A tryptophan sits at the end of a short helical stretch in our target, the Activator of Hsp90 ATPase homologue 1/2-like C-terminal domain-containing protein. The surrounding site combines helices with proline-bearing loops, and a 93-residue minibinder lies against it. Every structure and binding effect here is predicted by computer, not measured.

Target: MTDANAADPTEIRVDDFLPHPPAVVWRALTTPELLAQWLMPNDFAPVVGHHFTFRSAPIEATRFSGVTACEVLELREPELLVISWADASPENDMRTTVTFRLVAHDGGTRLSLVQAGFRADHQNDQLARKIMGGGWGGHLFRRLGEILDEGADVSPSSKP

Starting binder: MTAEEFIKRFLEIAREEYGITEKYNYIVEFDVEEDGDTAIFVMFVPLPGADPKDKKKMAFFQLHALKEDIDNPEKRDKAIRSLLDVAKEYLNQ

The predicted pose of the binder on its target:
């Protein structure tokens, strides 16, 4: 598990290895019902240009409204997903992009996440970066691994 | 504030203010970031039609907060209510 807060204050970087093929990991990143199980309730669709939201509790410290506004910017199954990531509320003007990259590795997947666009000299962005980095590199990727492992019982890999 | 105290307060507000009781088969967990100043509370809500014992088929709701905000009763309770507002919409489907 790599440290999400390495050298660059404008980015979060998280890398992990999942012992599941890229197609299986891809489904967990691009299926709304699976995303709801490890990340947040949502109305994602795997269509470039699709606008959607993630819903969670507000975070008062960062002025986050609880509604993340997103757009699918790039999609290359099963290797690359790029989405925009901003607060739906105009009171929080943080604007970032989240990139997931999947590479086949040793019968599994190396999953990389980069969230970019945090302003280095912006107090609210840096607090959000700290909170989100802890989430991505901590409980979120752990939960992702758990739902994939639980779905891989005695049967072959699950399909959408 | 301890995990047990936070969970107790969450359950109290859920029951008394939202009517959300154990019959909804939701699960809650409270985690403190190991080497940080943030805390994470998660709530699992069974998906429509799912077996309530199947943790894989639950929606995952999150509350991220600074540890110091969890120690503030007004901020804590406001955050709890905000999470329950979102989760209630999902439970009522």
């Amino acid at each position: 598990m790599t440290d999400a807060n390495a050298a660059d204050p404008t980015e979060i970087r998280v890398d992990d290895f999942l012992p599941h093929p890229p197609a299986v990991v891809w489904r967990a990143l691009t299926t709304p019902e699976l995303l709801a199980q490890w990340l947040m309730p949502n109305d994602f669709a795997p269509v470039v240009g699709h606008h959607f939201t993630f819903r969670s509790a507000p975070i008062e410290a960062t002025r986050f409204s609880g509604v993340t506004a997103c757009e699918v910017l790039e999609l290359r199954e099963p290797e690359l997903l790029v989405i925009s990531w901003a607060d739906a509320s105009p009171e929080n003007d943080m604007r970032t992009t989240v990139t997931f990259r999947l590479v086949a590795h040793d019968g599994g997947t190396r999953l990389s996440l980069v969230q970019a666009g945090f302003r280095a000299d912006h107090q609210n962005d840096q607090l959000a970066r700290k909170i989100m980095g802890g989430g991505w590199g901590g409980h979120l990727f752990r939960r992702l691994g758990e739902i994939l492992d639980e779905g891989a019982d005695v049967s072959p890999s699950s399909k959408p | 504030m301890t995990a047990e105290e936070f969970i107790k307060r969450f359950l109290e507000i859920a029951r008394e203010e939202y009517g959300i009781t154990e019959k909804y088969n939701y699960i809650v967990e409270f985690d403190v970031e190991e080497d940080g100043d943030t805390a994470i509370f998660v709530m699992f809500v069974p998906l429509p039609g799912a077996d309530p014992k199947d943790k894989k088929k639950m929606a995952f709701f999150q509350l991220h907060a600074l540890k110091e905000d969890i120690d503030n009763p007004e901020k804590r309770d406001k955050a709890i209510r905000s999470l329950l507002d979102v989760a209630k919409e999902y439970l009522n489907q």

Each design alters the parent, meaning the best binder so far.

## E33D and E89G

Binder loop residue E33 grazes target G134, and helix residue E89 grazes target R55. What do E33D and E89G do together?

They bring a predicted gain and make the new parent. D33 and nearby binder D35 form salt bridges with target K130, while G89 has no steady partner. The acidic cluster probably helps, though neither change is tested alone.

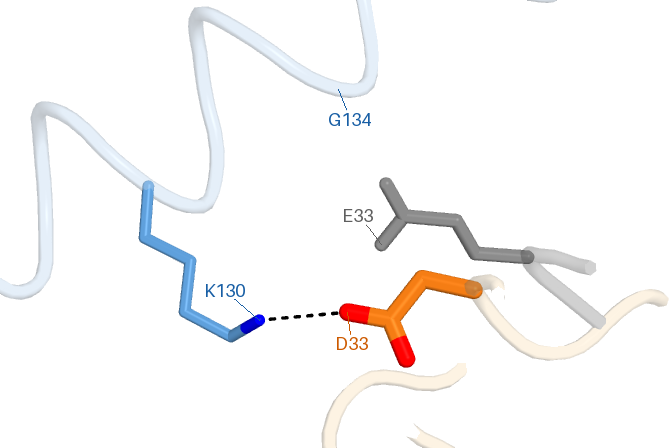
E33D near target K130 and G134, with the old side chain gray, the new one orange and target residues blue. Dashes in these pictures mark polar contacts in a single prediction; only those that persist from model to model count as bonds in the text.

## F44Q and S82I

Binder strand residue F44 rests against target R143, and helix residue S82 against target P58. How do F44Q and S82I fare?

The predicted loss is large. Q44 hydrogen-bonds to R143 and I82 meets target A57 and P58, but binder D33, L47 and K55 lose contacts, which may outweigh the additions.

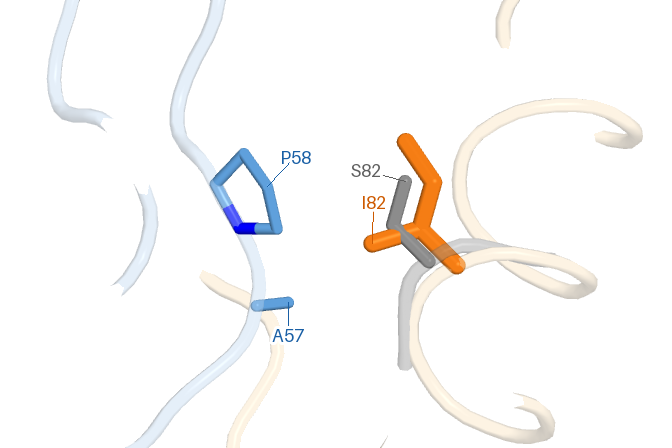
S82I beside target A57 and P58.

## D54N and K55E

In a binder loop, D54 lies near the like-charged target E150, and the backbone of K55 hydrogen-bonds to target R143. What follows from D54N with K55E?

A predicted loss follows. Neither new residue holds a contact, and binder M58 also loses its backbone bond to R143. Loosening this loop may cost more than relieving the repulsion saves.

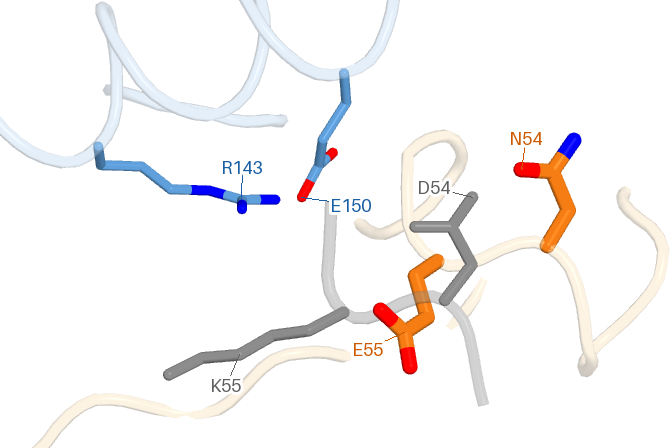
D54N and K55E near target R143 and E150.

## F60R

On the binder's third strand, F60 pairs its backbone with target A36 and touches target Q37, W38, L39, H139, L140 and R143. What happens with F60R?

It gives a large predicted gain and joins the parent. R60 keeps the A36 pairing and W38 contact, and hydrogen-bonds to the L39 backbone. A flexible chain may fit here better than a rigid ring, despite touching less.

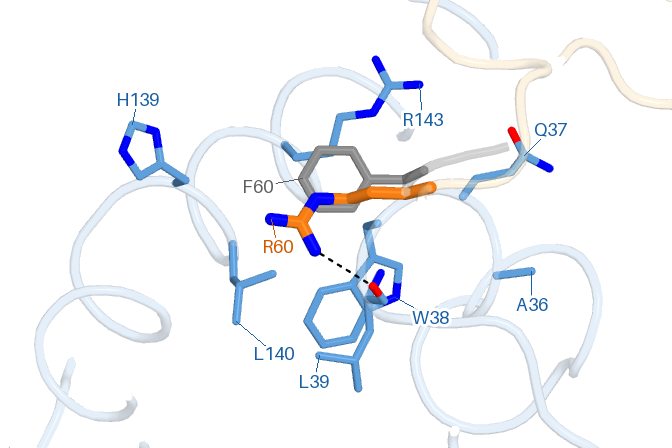
F60R among target A36, W38, L39 and H139.

## K57Q and L66N

Binder loop residue K57 brushes target Q37, while strand residue L66 nestles against target A61 and L127. Where do K57Q and L66N lead?

They lead to a large predicted loss, with no reliable placement of the binder. Making a hydrophobic contact polar is a plausible cause, but K57Q could contribute.

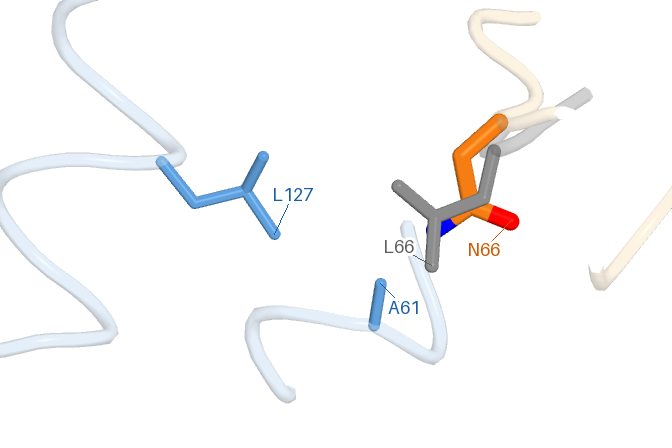
L66N laid onto the parent's pose, near target A61 and L127.

## S82D

Binder S82 leans from its helix onto target P58. Does S82D matter?

Predicted binding is about level, so the parent stays. D82 still touches P58, suggesting that either small side chain can serve.

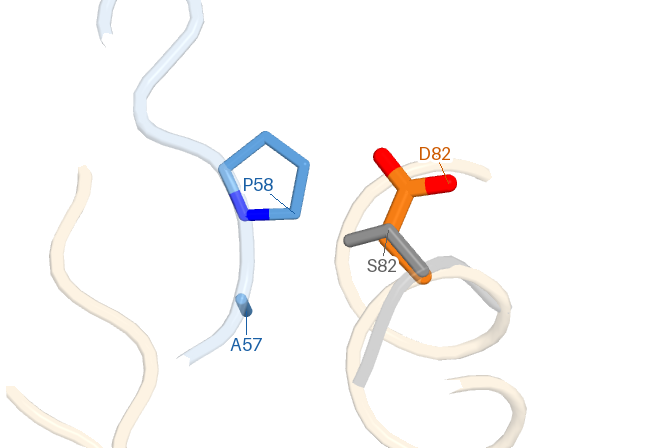
S82D beside target A57 and P58.

## D37N, F61Y and V86R

Binder loop residue D37 forms a salt bridge with target K130, strand residue F61 covers target P41, and helix residue V86 meets target R55 and S56. What of D37N, F61Y and V86R?

The result is a large predicted loss, and the binder's position becomes uncertain. Removing an acid near K130, adding a hydroxyl near P41 or putting positive charge near R55 could each be responsible.

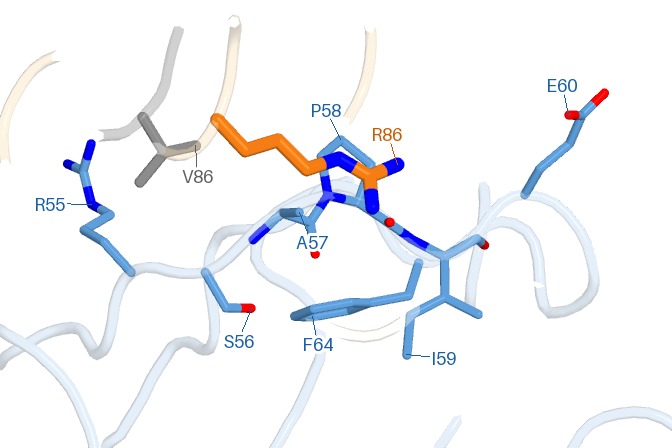
V86R laid onto the parent's pose, near target R55, S56 and their neighbours.

## T38I

T38, on the binder's second strand, only skims target I131. What does T38I do?

It causes a large predicted loss. The binder shifts, I38 finds no steady partner, and binder F44, L47 and K56 lose their packing. New contacts elsewhere apparently fail to compensate, and the reason for the shift is unclear.

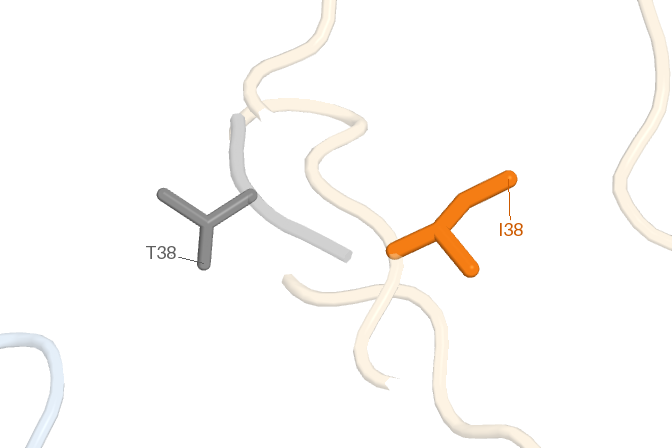
T38I, with the parent laid onto the new pose.

## D31E and F44R

Binder D31, on the first strand, has no steady partner, while F44 lies against target R143. How does pairing D31E with F44R turn out?

This design suffers a large predicted loss. E31 forms a salt bridge with target R142, but R44 sits near the like-charged R143, and binder D35 loses its bridge to target K130. Both drawbacks may contribute.

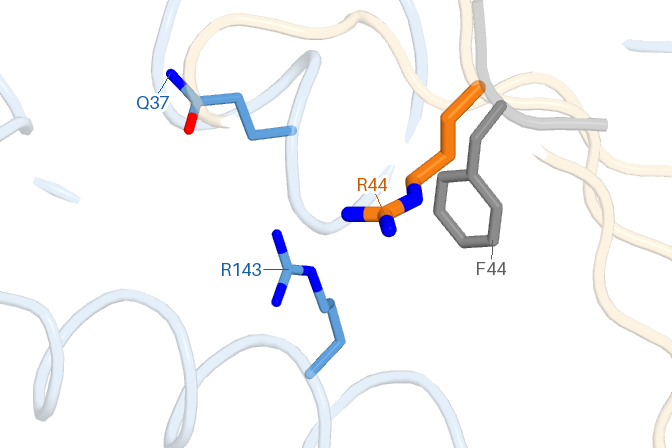
F44R near target Q37 and R143.

## Y26P, F44R and L63G

Binder loop residue Y26 makes no lasting contact, F44 touches target R143, and strand residue L63 touches target A57. What if we combine Y26P, F44R and L63G?

We get a predicted gain, and all three carry forward. P26 stays clear of the target, R44 packs against R143 despite their charges, and G63 hardly reaches A57. Binder K78 gains a salt bridge with target E60, and binder Y90 meets target P41. Perhaps the binder settles differently, but no single change can take the credit.

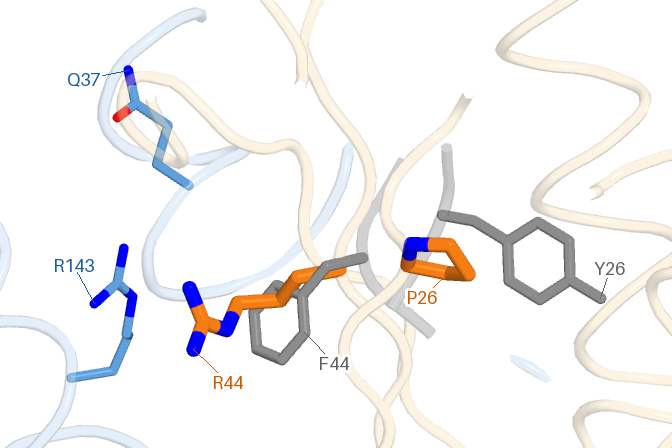
F44R and Y26P, with target Q37 and R143.

## D35T, D37K and F61Y

Binder loop residues D35 and D37 both pair with target K130, and binder F61 sits on target P41. What comes of D35T, D37K and F61Y?

A large predicted loss results. Y61 still touches P41, but both salt bridges vanish. Their absence is the likeliest explanation, although the tyrosine cannot be cleared.

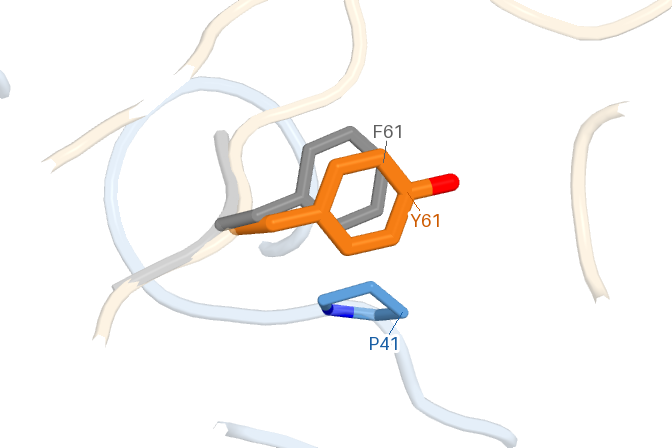
F61Y beside target P41.

## R60P and V86Q

Binder R60 hydrogen-bonds to target A36 and L39 and touches target Q37 and W38. Binder V86 meets target R55 and S56. How do R60P and V86Q compare?

They produce a large predicted loss. Q86 bonds to the S56 backbone, but P60 merely rests on A36. Proline has no backbone NH to donate, which probably disrupts the pairing.

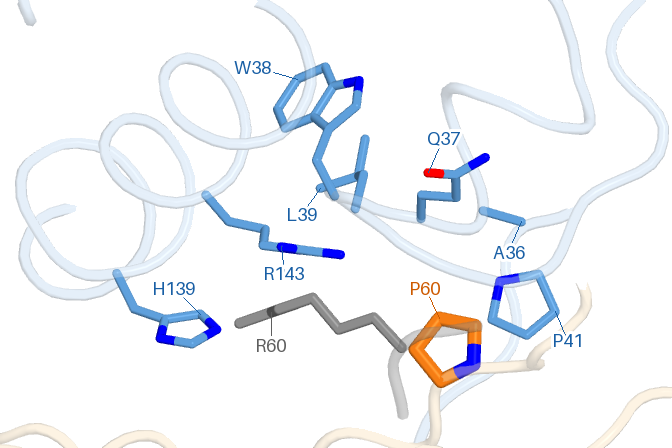
R60P among target A36, Q37, W38 and L39.

## T38I and F61L

Binder T38 lightly touches target L127 and I131, while binder F61 lies on target P41. What does T38I do alongside F61L?

The pair yields a predicted gain and enters the parent. I38 packs against I131, L61 keeps P41, and binder R60 adds a hydrogen bond to target H139. Since T38I alone fared badly, its effect seems to depend on F61L or on the intervening changes.

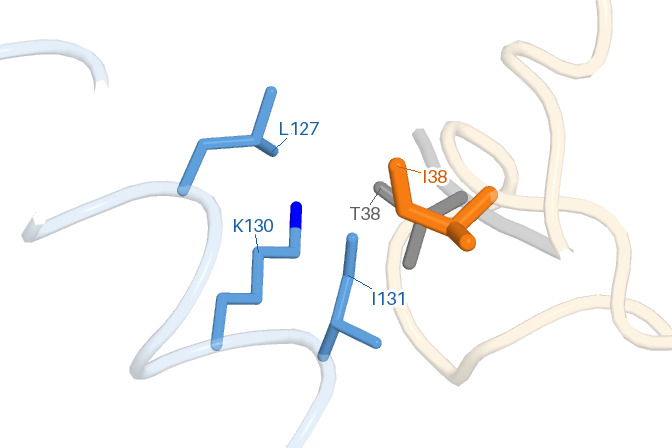
T38I near target L127, K130 and I131.

## S82D in the current parent

Binder S82 now only grazes target A57 and P58. Does S82D make a difference here?

The prediction is essentially unchanged, and serine stays. D82 rests against P58 but finds no salt bridge, which may be why its charge adds nothing.

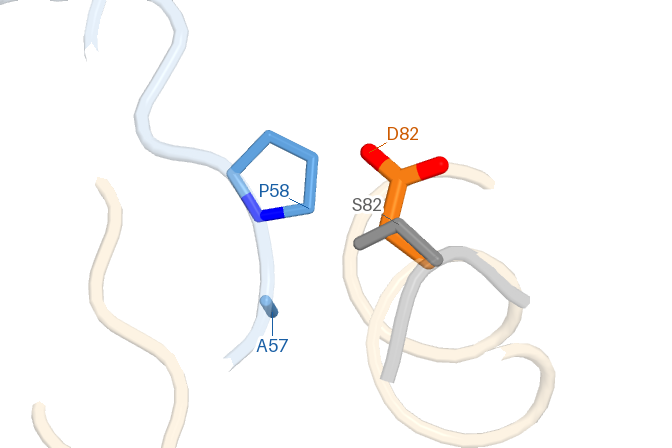
S82D next to target A57 and P58.

## I38N, R60F and H64I

On the binder's strands, I38 touches target I131, H64 touches target I59 and I131, and R60 engages target A36, W38, L39 and H139. What do I38N, R60F and H64I bring?

They bring a predicted loss. N38 and I64 keep those partners, while F60 packs broadly but gives up the bonds to L39 and H139. The returning ring may be at fault, as may a polar asparagine against I131.

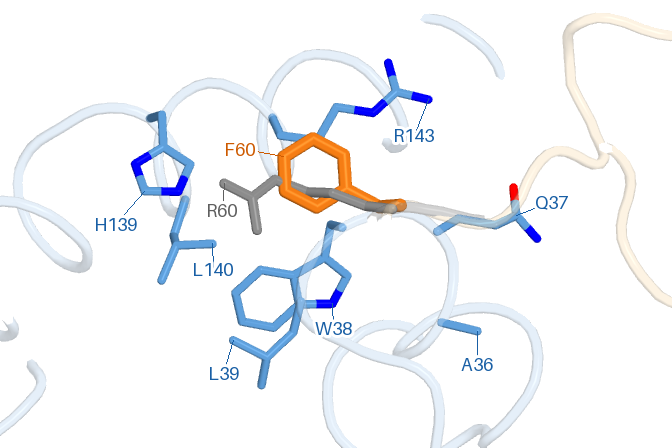
R60F among target W38, L39, H139 and R143.

## R60L

Binder R60 lies along target W38, its side chain bonding to target L39 and H139. What about R60L alone?

Predicted binding holds about steady, and arginine stays. L60 keeps the backbone pairing with target A36 and touches target W38 and R143, while binder Q62 takes over the bonds to L39 and H139. Positive charge therefore seems dispensable here.

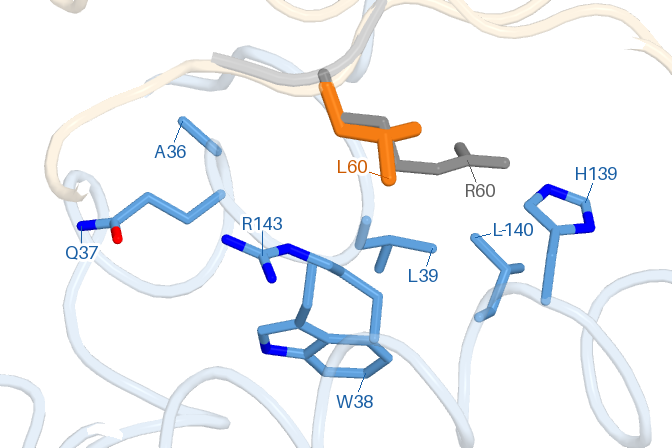
R60L among target A36, W38, H139 and R143.

## What the target wants

The best design is the one made by T38I with F61L, a large predicted gain over the start. It also carries Y26P, E33D, F44R, R60 in place of F60, L63G and E89G.

Its sequence: MTAEEFIKRFLEIAREEYGITEKYNPIVEFDVDEDGDIAIFVMRVPLPGADPKDKKKMARLQGHALKEDIDNPEKRDKAIRSLLDVAKGYLNQ

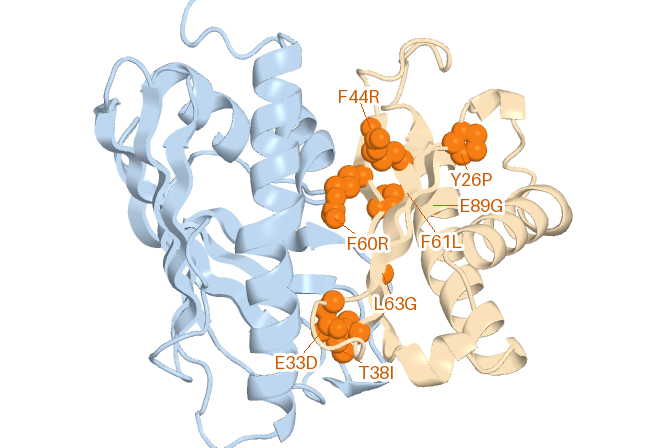
The final complex, with the target pale blue, the binder pale orange and side chains that differ from the start as orange spheres.

The predictions favor a binder strand whose backbone pairs with target A36 and A57 through positions 60 and 62. Arginine or leucine suits position 60, beside target W38. Aspartates at binder positions 33, 35 and 37 complement target K130, and binder K78 complements target E60.

Around these polar anchors, the favored packing is largely hydrophobic: binder I38 on target I131, binder L61 and Y90 on target P41, and binder L66 on target A61. Isoleucine at 38 and arginine at 44 succeed only in some combinations.

The predictions argue against phenylalanine at binder position 60. Less firmly, since these changes come in groups, they also discourage proline there, a polar residue at 66, and stripping acids from the loop that faces target K130.